# Mutating an antibody Fv against a DUF7674 protein

The binder covered a mostly helical surface of a DUF7674 domain-containing protein from a Gammaproteobacteria bacterium, where aromatic and aliphatic side chains lay among acidic ones. All structures and binding effects here were computed, not measured.

Target sequence: MITKEEMLNPVLVVSPDFSPVWNKLLNEHLSDGTLPVYVGLTELAKHISELHQNKRSDEIKEVFAIVEQWIAEGDSFVHEAATSGLLEDLQNINIVGAGISLQLKPYLLPETERWWENNLNAWLKWE

Starting Fv: VH: EVQLLESGGDLIQPGGSLRLSCAASGVTLGHDWMSWVRQAPGKGLEWVSIIYPFDETNYADSVKGRFTISRDNSKNTLYLQMHSLRAEDTAVYYCARSRRTNGMDVWGKGTTVTVSS VL: DIVMTQSPSFLSASVGDRVTITCRASQGNVKTVAWYQQKPGKAPKLLIQATDILRSGVPSRFSGSGSGTEFTLTISSLQPEDFATYYCQQTYSHHTTFGQGTKVEIK

This is the structural model for those sequences.
Amino acid sequence: MITKEEMLNPVLVVSPDFSPVWNKLLNEHLSDGTLPVYVGLTELAKHISELHQNKRSDEIKEVFAIVEQWIAEGDSFVHEAATSGLLEDLQNINIVGAGISLQLKPYLLPETERWWENNLNAWLKWE
Amino acid sequence: EVQLLESGGDLIQPGGSLRLSCAASGVTLGHDWMSWVRQAPGKGLEWVSIIYPFDETNYADSVKGRFTISRDNSKNTLYLQMHSLRAEDTAVYYCARSRRTNGMDVWGKGTTVTVSS
Amino acid sequence: DIVMTQSPSFLSASVGDRVTITCRASQGNVKTVAWYQQKPGKAPKLLIQATDILRSGVPSRFSGSGSGTEFTLTISSLQPEDFATYYCQQTYSHHTTFGQGTKVEIK
């Protein structure tokens, strides 16, 4: 199973411009005693939005292949961070903008798409 | 219904320590994002700290290194451990459920911390 | 951190007036904000999420709008129960920040 310590490593390989962002977060959170995965996933959502605006669709596709593996083969932390952290960030117009969020849907692989839709349905059930 | 109740506020001298508690009902703290927010007398709101699922934490720069957020899922209770208290930490402290993208939809009633010689 | 600056800091208005409160972000990448009402001695209450989505149970006279760096809360016809302090909040950063507040008094 994929662990929180290793989950971002493939992202840094396929989209190396994210490395400085992730390394900055690691340095800023050294004293916190926890790995800043939720904060890092918000920055990844912003990074994906920037890749989309710059038409770097091959990188986006490779990142979503990794996200699919987080959801399908991640441990409990990785699965929840991917589904409740990253996917919610990508749906959030505060992070990516409404038009960009909708334009990301074609990149979603089957498990990612299922949880994308589950998040939207869970939102509507809260009263 | 979701309810939050803070306790543990007190009068304390500078350099002292204090632990605040937030008892929750109707919410499962293990999966909800929970925050502490404070409000100094006559002032606005200031975010202090957040705890995410599986105990990842984040802190405002003004409290980093001095405050520790934690929770005990068996008691459904959130904590804020405060050390090295300063006069500027004087505030009403609220716990809140953080709706990550949508703000803080449930707030406690607050507990008052006064740091004074 | 992103600084949220509200204006005005204080206003006095009559019942029935249209009231507008502005919140300006120090960075242009804030896309949406939340708005809160706080009455004396009470915790804040979430009114509006995601700039313009009204919370269930909040009167329809409250509305929000904005984008980029400038966001507004509007009360279309001020009521006596609307006397309170109002706060905006950006949730774009995990280091979330609030505006300094706007106190509304009914004259």

Residues are numbered sequentially along each chain, not by an antibody scheme. Each mutant was made from, and compared with, the best design so far, called the parent.

## Heavy-chain Asn102Tyr

Asn102, in CDR-H3, lay against target Trp123. With Asn102Tyr, the binder was predicted to bind more tightly, and this mutant became the parent.

The tyrosine reached both Trp123 and Trp126 of the target, and its ring probably covered these indoles better than a small amide could. A salt bridge to target Glu88 also passed from heavy-chain Arg100 to Arg99.

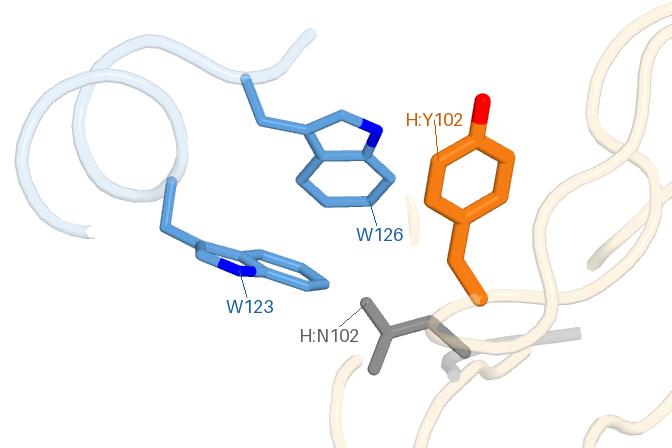
Heavy-chain Asn102Tyr beside target Trp123 and Trp126, with the old side chain gray, the new one orange and target residues blue. Each close-up shows one of several predicted models, with close polar atoms joined by dashes; some don't hold up in repeat predictions, and the text doesn't count them.

## Light-chain His94Tyr

His94, in CDR-L3, touched target Tyr38, Val39 and Thr42, hydrogen bonding to Thr42 and the Tyr38 backbone. In the His94Tyr mutant, predicted recognition of the target was poorer, so the parent stayed.

The tyrosine contacted target Leu25, Val39, Thr42 and Glu43 but made neither hydrogen bond. The binder shifted, and two CDR-H3 salt bridges disappeared. The site seemed better suited to the smaller, polar imidazole.

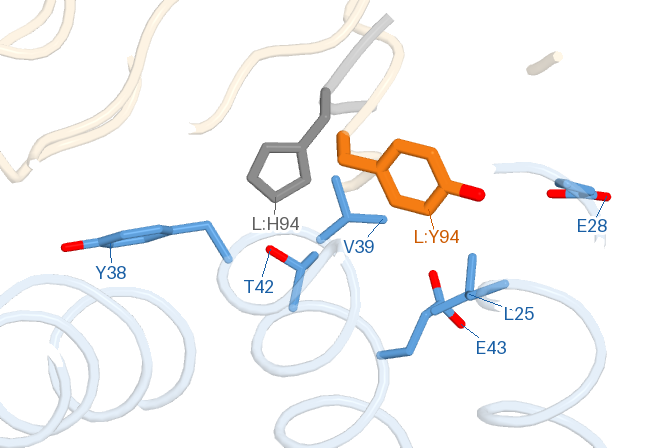
Light-chain His94Tyr with target Leu25, Tyr38, Val39, Thr42 and Glu43.

## Heavy-chain His31Gly and Tyr102Asn, light-chain Val30Gly and Thr32Ala

Heavy-chain His31 hydrogen bonded to target Glu80, and Tyr102 lay on the two target tryptophans. Light-chain Val30 grazed target Asn94, while Thr32 hydrogen bonded to it and touched Ile93. Together, the mutations appeared in the model to disfavor binding strongly and were discarded.

Neither glycine held a steady contact, Ala32 made no hydrogen bonds, and Asn102 no longer reached target Trp126. Reversing the earlier gain probably contributed, though the other losses could not be separated.

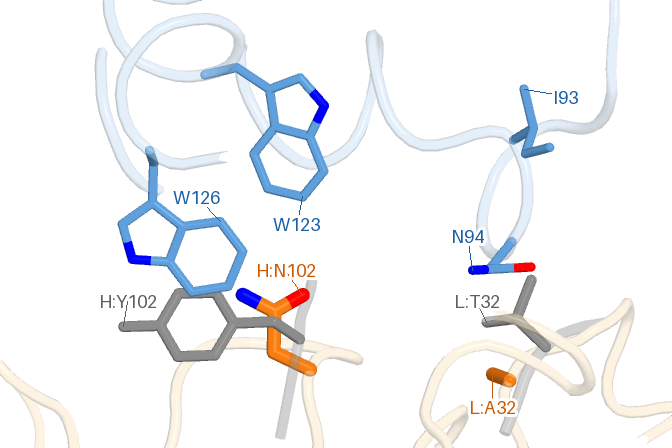
Heavy-chain Tyr102Asn and light-chain Thr32Ala with target Ile93, Asn94, Trp123 and Trp126.

## Heavy-chain Asn58Arg and Thr101Val, light-chain Val30Ala and Arg55Trp

Heavy-chain Asn58 skimmed target His29, Asp32 and Val39, and Thr101 rested on Trp123. Light-chain Val30 grazed target Asn94, and Arg55 lay against Trp126. The mutant was predicted to fall far behind the parent and was dropped.

It could not be placed reliably on the target, leaving no contacts to explain the decline.

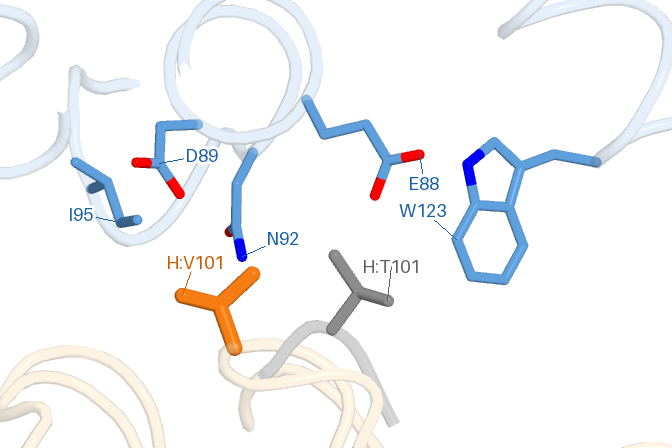
Heavy-chain Thr101Val with target Glu88, Asp89, Asn92, Ile95 and Trp123.

## Heavy-chain Arg100Gln, light-chain Asn29Lys, Ser56Ala and Thr91His

Heavy-chain Arg100 formed a salt bridge with target Asp89. Light-chain Asn29 and Thr91 brushed target Asn94, and Ser56 brushed Glu127. With these mutations, the binder was expected to bind much less tightly, and the parent was retained.

No dependable binding arrangement emerged. Glutamine cannot form a salt bridge, but any of the mutations could have been responsible.

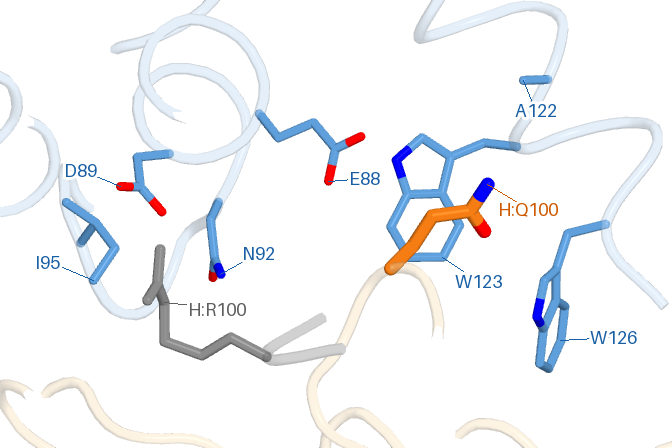
Heavy-chain Arg100Gln, laid onto the parent's pose, near target Glu88, Asp89 and Trp123.

## Heavy-chain Ser98Arg, Arg100Phe and Gly103Val, light-chain Lys31Tyr

Heavy-chain Ser98 and Gly103 had no lasting target contact, while Arg100 paired with target Asp89. Light-chain Lys31, in CDR-L1, touched target Asn94 and made a backbone hydrogen bond with it. With this set, the binder was predicted to bind more tightly, and it became the parent.

The binder settled into a shifted position. Arg98 formed a salt bridge with target Glu88, and Phe100 nestled against Glu88, Gln91, Asn92 and Trp123. Val103 stayed out of contact. Light-chain Tyr31 hydrogen bonded to target Gln53 and touched Ile93. Adding aromatic surface while retaining a charge pair may have helped, but no mutation was isolated.

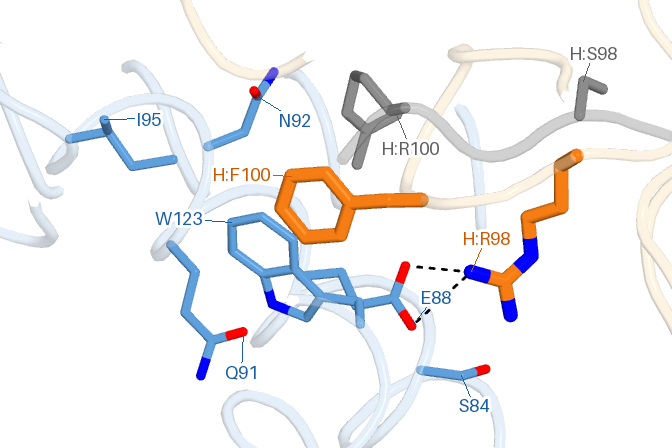
Heavy-chain Arg100Phe and Ser98Arg near target Glu88, Gln91, Asn92 and Trp123, with the old binder laid onto the new pose.

## Heavy-chain Asn58Tyr

Asn58, in CDR-H2, now sat against target Val39. In the Asn58Tyr mutant, computed recognition was poorer, and asparagine was kept.

The ring added contact with target His29. However, heavy-chain Lys64 lost its hydrogen bond to the target Glu28 backbone, and light-chain His94 left target Thr42. The extra bulk may have unsettled neighboring contacts.

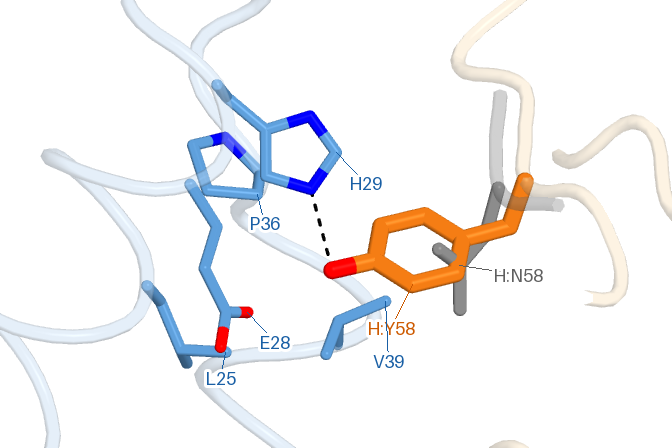
Heavy-chain Asn58Tyr near target Glu28, His29 and Val39.

## Heavy-chain Thr101Pro

Thr101 touched target Glu88 and Asn92, and its backbone hydrogen bonded to Glu88. Taken on its own, Thr101Pro appeared roughly binding-neutral in the prediction and was not adopted.

Proline, which has no backbone NH to donate, lay against target Ile95 and Trp123 instead. The heavy-chain Arg98 salt bridge vanished, while Phe100 reached target Ile95 and Tyr102 engaged Glu88 and Asp89. Gains and losses seemed to cancel.

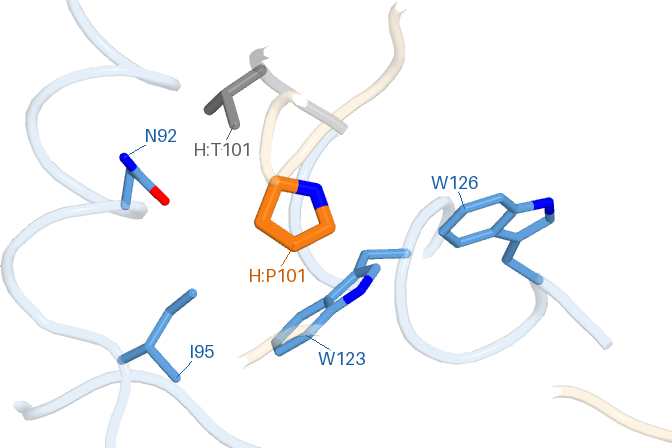
Heavy-chain Thr101Pro near target Asn92, Ile95 and Trp123, with the old binder laid onto the new pose.

## Heavy-chain Glu56Ile

Glu56, in CDR-H2, lay against target Pro36, Val37 and Tyr38 and hydrogen bonded to the backbone of Val37, Tyr38 and Val39. Glu56Ile was predicted to come out far behind the parent and was rejected.

Isoleucine touched target Tyr38 and Phe77 but made none of those bonds. Target Val37 begins a helix, so the carboxylate had probably capped its exposed backbone NH groups, which a hydrocarbon cannot do.

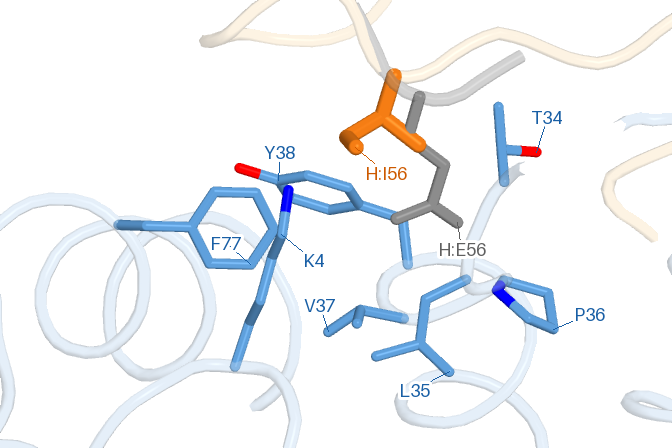
Heavy-chain Glu56Ile near target Pro36, Val37, Tyr38 and Phe77.

## Heavy-chain Tyr102Gly

In this parent, Tyr102 hydrogen bonded to target Thr42. With Tyr102Gly, the binder was expected to bind far less tightly, so tyrosine remained.

Glycine only grazed target Asn92. Heavy-chain Arg98 lost its salt bridge, and Arg99 left target Trp123. Like the asparagine comparison, this suggested that a large ring here helped seat CDR-H3; glycine may also have loosened the loop.

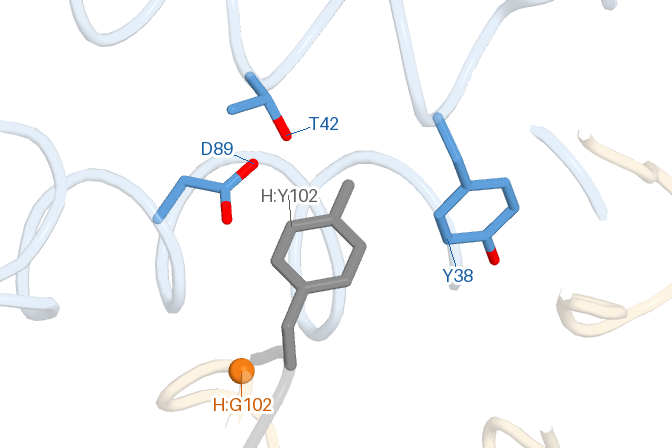
Heavy-chain Tyr102Gly with target Tyr38, Thr42 and Asp89.

## Heavy-chain Glu56Tyr

This mutation replaced the glutamate bonded to the backbone of target Val37 through Val39. With Glu56Tyr, the binder was predicted to bind much more weakly, and the parent stood.

The model found no convincing placement. A bulky phenol was presumably a poor substitute for a carboxylate accepting several hydrogen bonds.

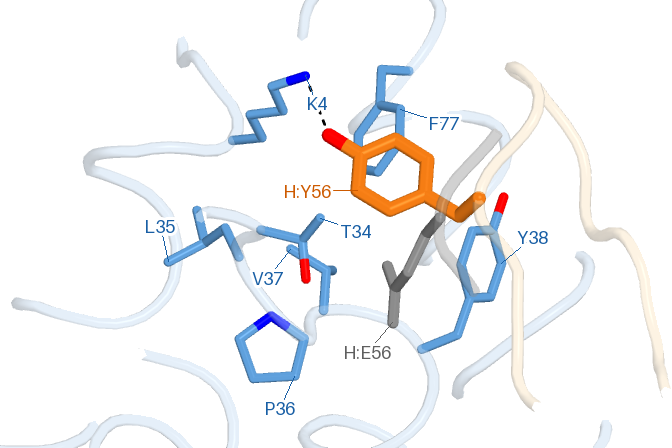
Heavy-chain Glu56Tyr near target Pro36, Val37, Tyr38 and Phe77.

## Heavy-chain Glu56Leu

The same glutamate, lying at the start of the target helix, was changed to leucine. In the Glu56Leu mutant, predicted recognition was far poorer, and glutamate was again kept.

The complex was too uncertain to read contacts from. Leucine approaches glutamate in size, so lost hydrogen bonding was the likelier cause than bulk.

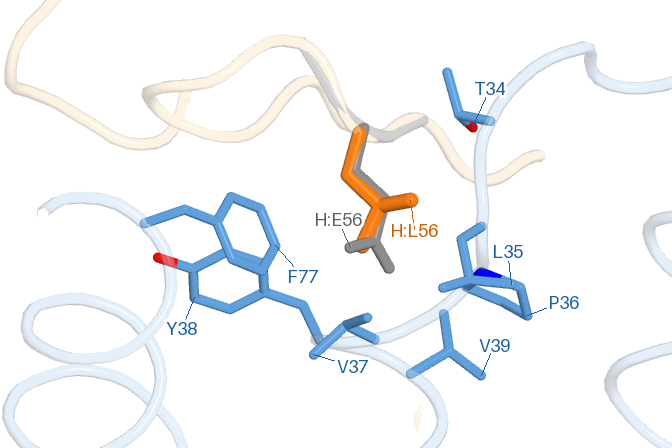
Heavy-chain Glu56Leu, laid onto the parent's pose, near target Pro36, Val37, Tyr38 and Val39.

## Heavy-chain Asn58Tyr and Thr101Pro, light-chain Thr32Pro and Asp52Ser

Heavy-chain Asn58 touched target Val39, and Thr101 engaged Glu88 and Asn92. Light-chain Thr32 hydrogen bonded to target Asn92 and touched Ile95, while Asp52 met Ala98. Combined, the mutations were computed to disfavor binding and were not kept.

The binder shifted. Tyr58 and Pro101 repeated their single-mutant contacts, Pro32 touched target Asn92 without a hydrogen bond, and Ser52 only skimmed target Gly97. Asn58Tyr, unfavorable alone, might account for the decline, but the light-chain mutations were never tested separately.

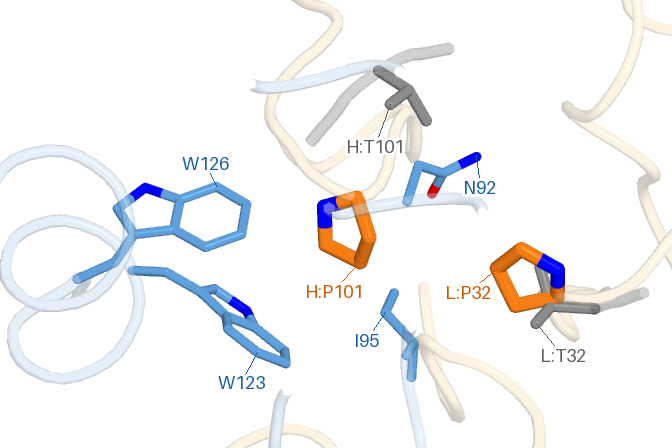
Heavy-chain Thr101Pro and light-chain Thr32Pro near target Asn92, Ile95 and Trp123, with the old binder laid onto the new pose.

## Heavy-chain Trp33Tyr and Tyr52Ile, light-chain Tyr31Val and Ser56Tyr

Heavy-chain Trp33 and Tyr52 both pressed on target Tyr38, with Tyr52 also reaching Val39. Light-chain Tyr31 engaged target Gln53 and Ile93, and Ser56 brushed Glu127. The mutant was predicted to trail the parent by a wide margin and was discarded.

Its position on the target was unresolved. Shrinking three contacting aromatics was a plausible cause, though none could be singled out.

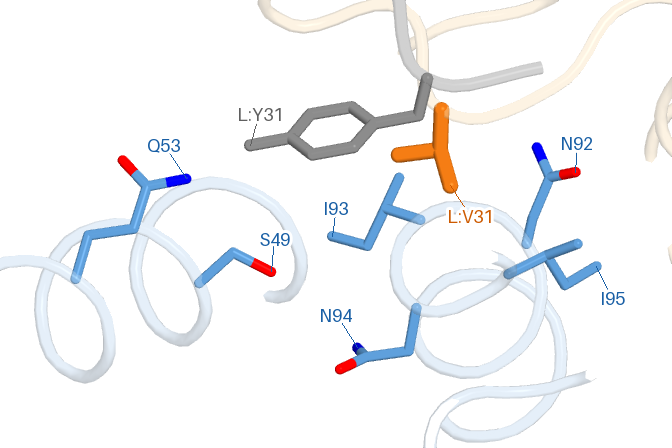
Light-chain Tyr31Val, laid onto the parent's pose, near target Gln53, Asn92 and Ile93.

## The resulting design

The best design carried heavy-chain Ser98Arg, Arg100Phe, Asn102Tyr and Gly103Val, plus light-chain Lys31Tyr. It was predicted to bind better than the starting Fv, with a confidently modelled interface.

Final Fv: VH: EVQLLESGGDLIQPGGSLRLSCAASGVTLGHDWMSWVRQAPGKGLEWVSIIYPFDETNYADSVKGRFTISRDNSKNTLYLQMHSLRAEDTAVYYCARRRFTYVMDVWGKGTTVTVSS VL: DIVMTQSPSFLSASVGDRVTITCRASQGNVYTVAWYQQKPGKAPKLLIQATDILRSGVPSRFSGSGSGTEFTLTISSLQPEDFATYYCQQTYSHHTTFGQGTKVEIK

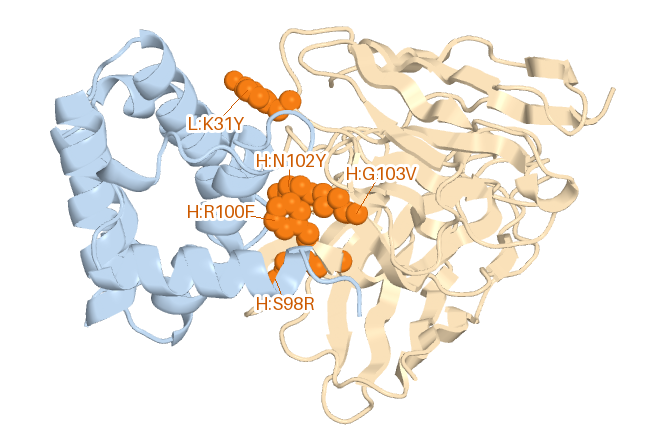
The final complex, with the target pale blue, the binder pale orange and side chains that differ from the start as orange spheres.

## What the target wants from a binder

The predictions most clearly favored glutamate at heavy-chain 56, facing the backbone of target Val37 through Val39, and tyrosine at heavy-chain 102. They argued against hydrophobic or aromatic replacements at the former and small residues at the latter.

Evidence from grouped mutations supported keeping heavy-chain Trp33 and Tyr52 on target Tyr38, Arg98 opposite Glu88, and Phe100 against Trp123. It likewise supported light-chain Tyr31 by target Gln53 and Ile93, and a hydrogen-bonding threonine at light-chain 32.

Near target Val39, the predictions preferred compact polar residues, heavy-chain Asn58 and light-chain His94, over tyrosine, while heavy-chain 101 tolerated proline. Added bulk was best avoided where it displaced existing hydrogen bonds.